# A nanobody against a MazG-like protein

The target is the NTP pyrophosphohydrolase MazG-like domain-containing protein from Staphylococcaceae.

Target sequence: MTNTLNQLVKAVEEWSIDKGLHNGNSFTQYAKSSEEMGEIAAALCRNDIDALRDGIGDVIVTLVILAQQNNMTLYECLEQAYGEIKDRKGVMSKDGSFIKEADLKE

Starting nanobody, numbered sequentially along its chain: QVQLQESGGGLVQPGGSLRLSCAASGSTSEIYLMGWYRQPPGKQREWVATISSKGIIYYADSVKGRFAISRDNAKNTVYLQMNDLKPEDTAVYYCNARTTFRVSWGQGTQVTVSS

All structures and shifts in binding described here are computed, and none has been checked by measurement.

## CDR3 and CDR2

How does the starting nanobody respond to R98M and F101Y, both in CDR3?

Result: Predicted binding is about the same. M98 loses arginine's salt bridge to target E13 and hydrogen bond to the M72 backbone, but rests against Q68 and N71. Hydrogen bonds from binder Y101 to target N6 and binder T100 to target E13 may compensate. The starting design stays.

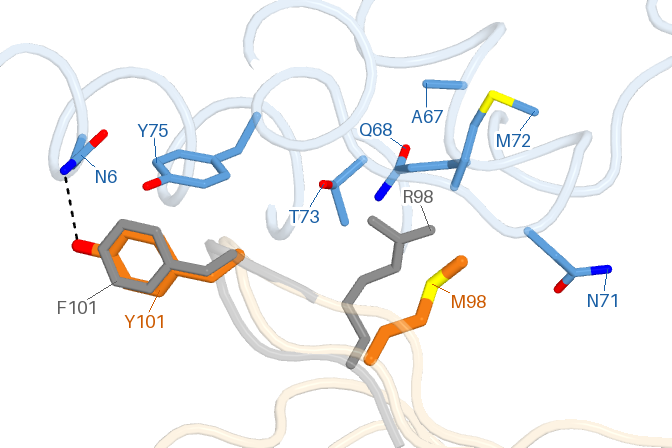
Binder changes R98M and F101Y near target N6, Q68, N71 and Y75, with old side chains gray, new ones orange and target residues blue. Here and below, any dashes link polar atoms that lie close in one sampled model; a bond that most other predictions lack is treated as absent in the text.

What happens with Y58Q in CDR2 and F101L in CDR3?

Result: Predicted affinity holds level, and neither change is kept. Y58 lies against target I17, G20 and H22, hydrogen-bonding to the nearby backbone. Glutamine gives up that packing but bonds to H22 and the I17 backbone. L101 loses target N6 while keeping Y75 and the backbone bond to T73.

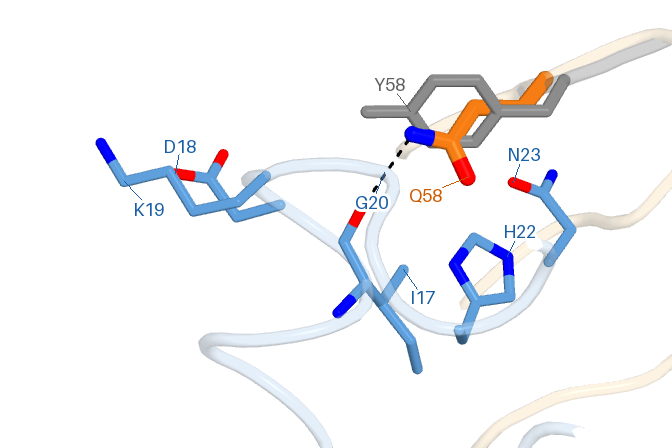
Y58Q beside target I17, D18, G20 and H22.

What does T50I in CDR2 do alongside F101Y?

Result: The mutant scores level with the start in the prediction and is set aside. T50 only grazes target H22 and N23, whereas isoleucine settles against H22. The Y101 hydroxyl again bonds to target N6, but these additions bring no net gain.

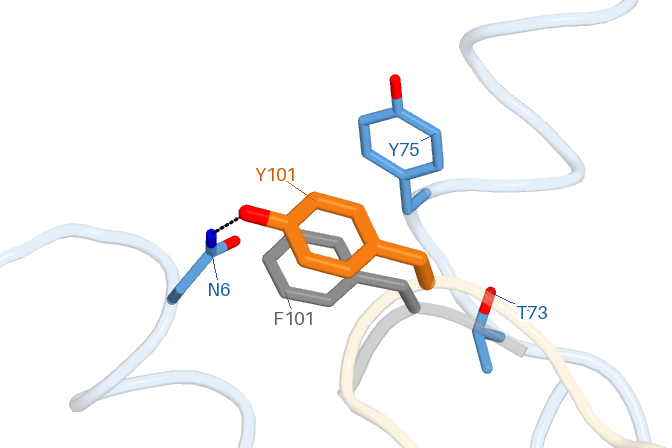
F101Y with target N6, T73 and Y75.

How do R98E and T100H fare together in CDR3?

Result: Predicted binding is far weaker, so both are dropped. No reliable bound arrangement emerges. Glutamate replaces the positive partner of target E13 with a like charge, and histidine adds bulk where T100 meets target N6. Either could be responsible.

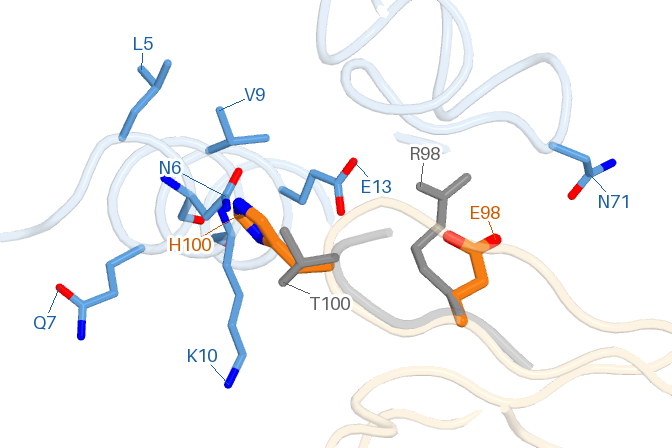
R98E and T100H, laid onto the earlier design's pose near target N6, K10, E13 and N71.

What follows from Y58L in CDR2 with R102I in CDR3?

Result: Predicted affinity decreases, and the start remains the best design so far. L58 still touches target I17 and H22 but has no hydroxyl for backbone hydrogen bonds. Uncharged I102 loses the salt bridge to target E79 and only brushes E76.

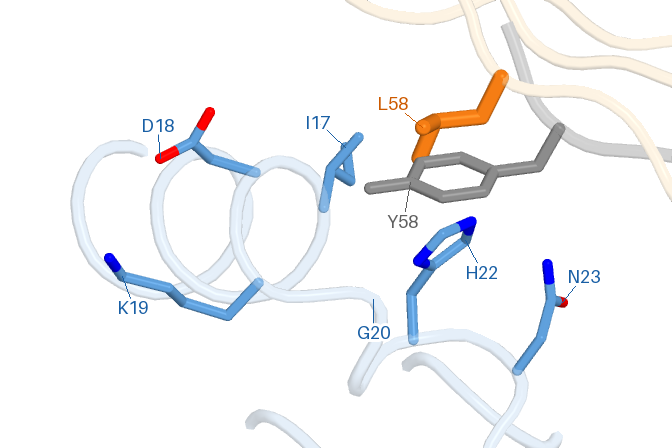
Y58L beside target I17, D18, G20 and H22.

## CDR1 and the other loops

How does Y32R in CDR1 combine with F101L?

Result: This mutant is predicted to bind more weakly and is discarded. Y32 contacts target K10, E13 and I17, with a hydrogen bond to E13. Arginine forms a salt bridge to E14 but puts positive charge beside K10, a plausible cost. L101 again loses target N6.

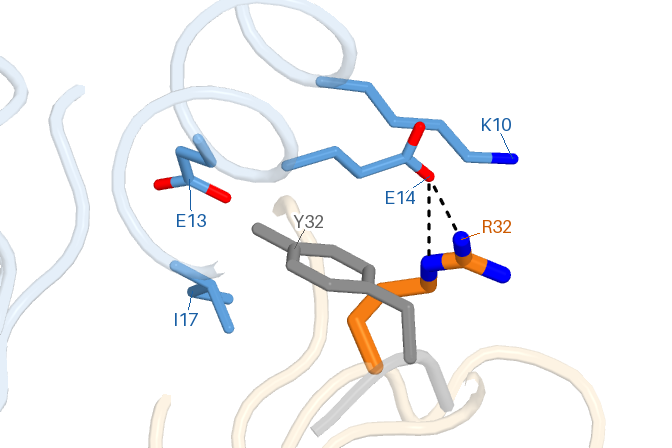
Y32R among target K10, E13, E14 and I17.

What comes of R98V and T100L in CDR3?

Result: The computed complex scores far below the start, which stays. The binder's placement is too uncertain to read contacts. Valine cannot reproduce arginine's reach or polar bonds, and leucine replaces the small, polar T100, but their effects cannot be separated.

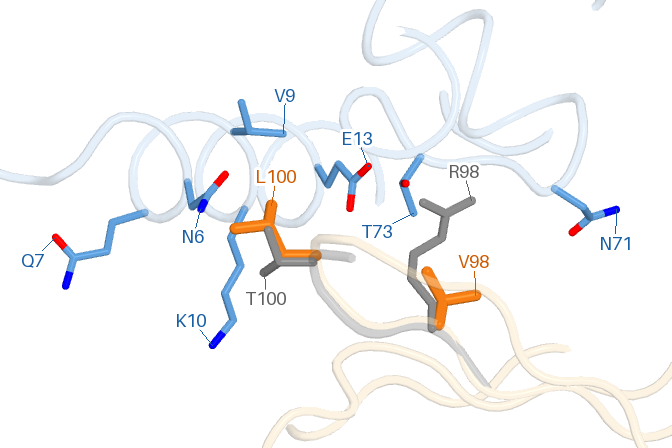
R98V and T100L, laid onto the earlier design's pose near target N6, K10, E13 and T73.

What does Y58S do when paired with R102I?

Result: Predicted binding is essentially unchanged, and the pair is not adopted. S58 only skims target H22 and N23, and I102 again lacks the bridge to target E79, so neither original side chain appears indispensable. The contacts do not explain why serine fares better than leucine did with the same partner.

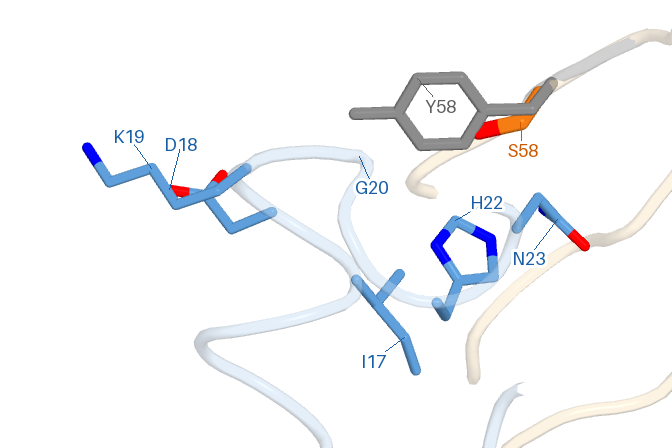
Y58S near target I17, H22 and N23.

How does the binder take Y58I together with F101I?

Result: Predicted affinity decreases, and neither isoleucine is retained. I58 touches only target I17, while I101 keeps target T73 and Y75 but loses N6. Similar losses were tolerated in other mutants, so they do not fully explain the decline.

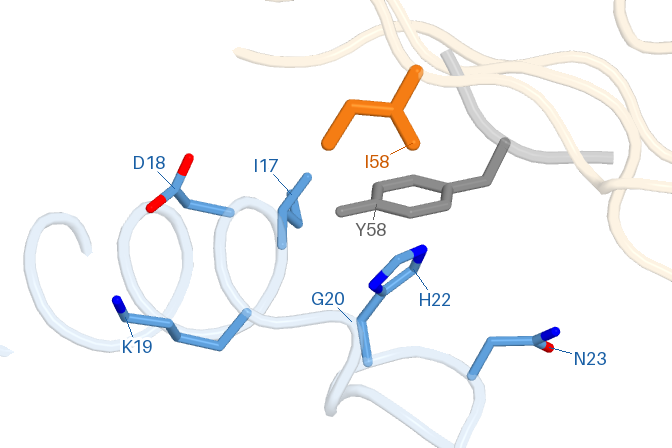
Y58I beside target I17, G20 and H22.

What is the effect of T50N with F101N?

Result: Predicted binding barely moves, leaving the start in place. N50 gains a hydrogen bond to target H22. N101 loses target N6 but preserves the Y75 contact and the backbone bond to T73, suggesting that this position needs no aromatic ring.

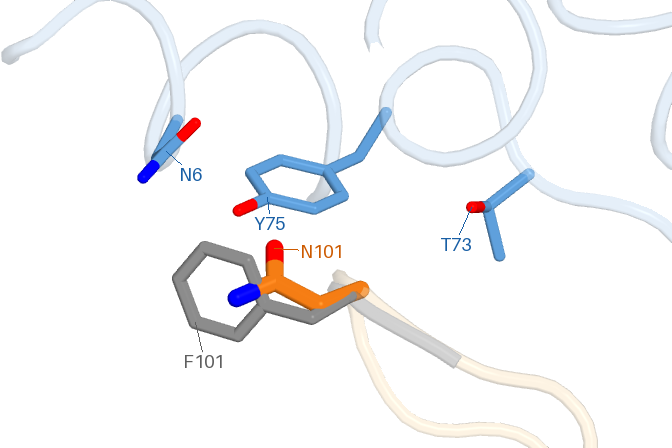
F101N with target N6, T73 and Y75.

What happens with Y32G in CDR1 and R98P in CDR3?

Result: Predicted affinity decreases sharply, and the mutant is dropped. The model finds no dependable way to seat it. Both side chains that engaged target E13 are gone, and glycine and proline may also alter the loops' shapes.

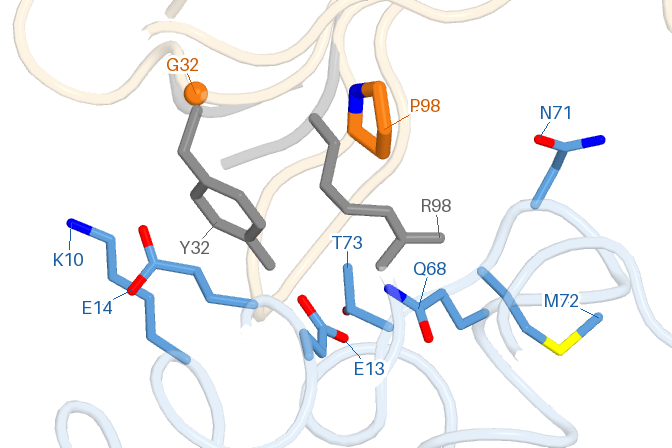
R98P and Y32G, laid onto the earlier design's pose near target K10, E13, Q68 and M72.

How do S52D in CDR2 and V103A in CDR3 fare?

Result: Predicted binding stays comparable, and neither is carried forward. S52 scarcely reaches target I17; aspartate meets target E14, a like charge, while binder S53 gains hydrogen bonds to E14. A103 gives up valine's packing on target N71 and M72 and its backbone bond to E76. Gains and losses may cancel.

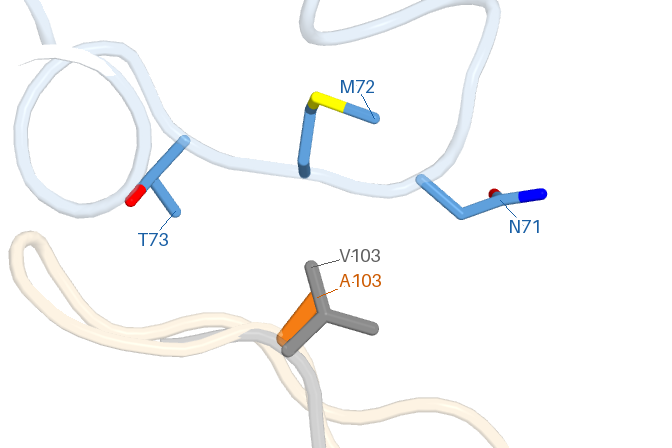
V103A beside target N71, M72 and T73.

## Around target K10, E13 and D18

What do Y32D in CDR1 and I56K in CDR2 do together?

Result: Predicted binding is stronger, making this the best design so far and the base for further changes. D32 trades tyrosine's contacts with target E13 and I17 for a salt bridge to K10. K56 forms a salt bridge to target D18, where isoleucine only packed. Matching charges probably helps, though neither change is tested alone.

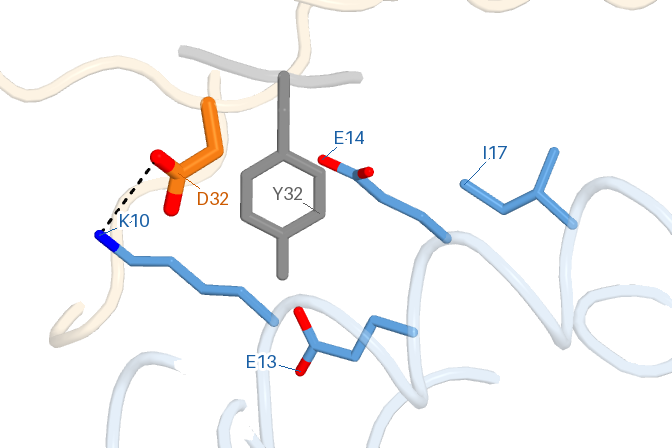
Y32D among target K10, E13, E14 and I17.

How does this design respond to R98M and T100E?

Result: Predicted binding is much weaker, with no trustworthy placement, so R98 and T100 stay. Methionine removes the bridge to target E13, and glutamate adds negative charge nearby. R98M was tolerated earlier with T100 intact, which casts suspicion on T100E or the combination, although the background also differs.

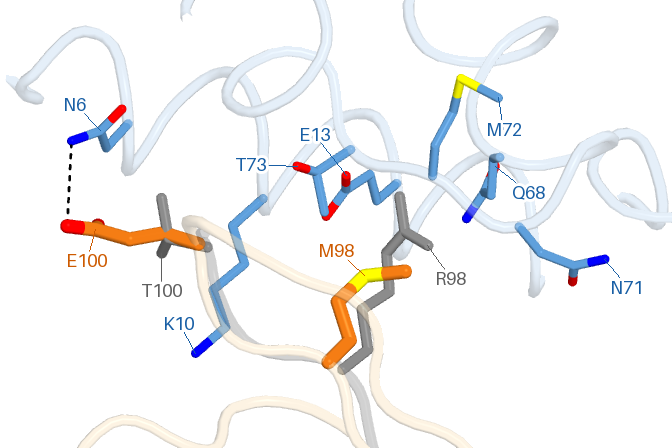
R98M and T100E near target N6, K10, E13 and Q68.

What follows from the reversion D32Y together with Y58H?

Result: The mutant scores below the best design so far in predicted binding and is not kept. Y32 regains its hydrogen bond to target E13 but forfeits the bridge to K10. H58 touches target I17 and D18, as Y58 does in this background, so the lost bridge is the likelier cause.

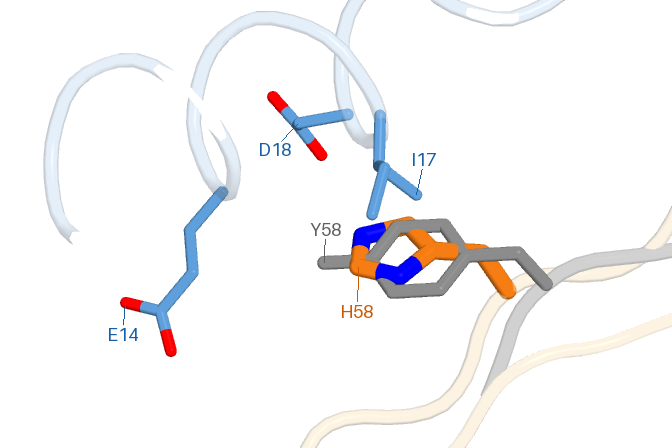
Y58H beside target E14, I17 and D18.

What comes of L33F in CDR1 with F101R in CDR3?

Result: Predicted affinity increases, and both changes are kept. L33 touches only target I17, whereas the larger phenylalanine spreads across K10, E13, E14 and I17. R101 keeps the same contacts with target T73 and Y75. Binder S53 and Y58 also gain hydrogen bonds to target K10 and E14, respectively. The ring's broader coverage is a plausible contributor, but it is not isolated.

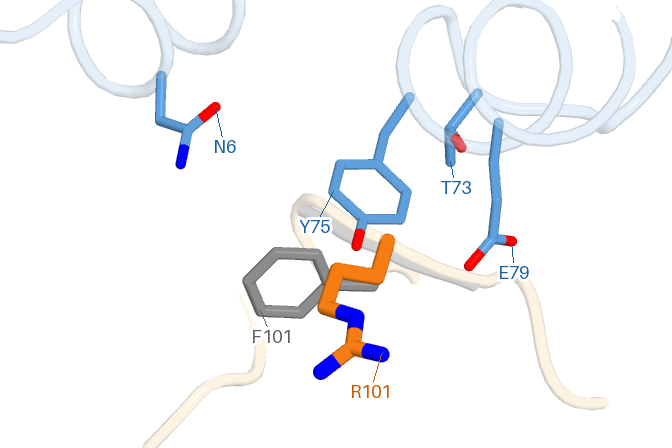
F101R with target N6, T73, Y75 and E79.

## What this target wants

The best design overall carries Y32D, L33F, I56K and F101R. Its predicted binding is far stronger than the start's, with moderate confidence in the modelled interface.

Final sequence: QVQLQESGGGLVQPGGSLRLSCAASGSTSEIDFMGWYRQPPGKQREWVATISSKGKIYYADSVKGRFAISRDNAKNTVYLQMNDLKPEDTAVYYCNARTTRRVSWGQGTQVTVSS

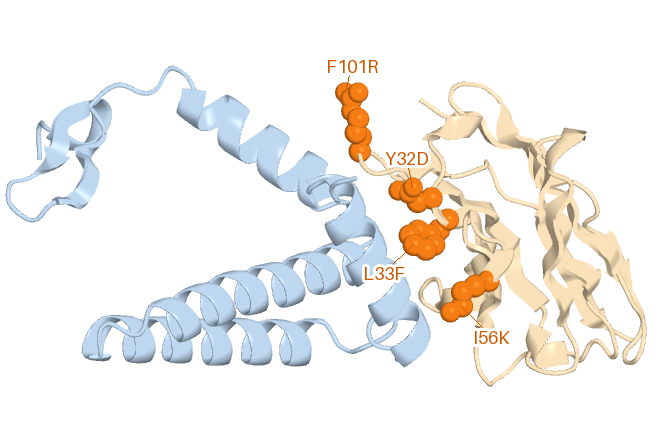
The whole final complex, with the target pale blue, the binder pale orange and side chains that differ from the start as orange spheres.

Along the target helix bearing K10, E13, E14 and I17, the predictions favor complementary charges and broad packing: an acid at binder position 32, an aromatic ring at 33 and arginine at 98. Binder S52, S53 and Y58 add hydrogen bonds. Lysine at 56 is part of an improving pair, but its bridge to target D18 is absent from the final model, so its value is less certain.

Around target N71 to E79, the binder's backbone bonds to T73, its framework residues Y37 and W105 meet N71, and R102 pairs with E79. Position 101 accepts aromatic, aliphatic, polar and basic side chains, probably because its bond to T73 needs only the backbone.

The predictions argue against a positive charge at binder position 32 and against leucine or isoleucine at 58, although each was tried only with a second change. Above all, they favor keeping R98 and the small, polar T100: every mutant that replaces R98 along with T100 or Y32 has far weaker predicted binding.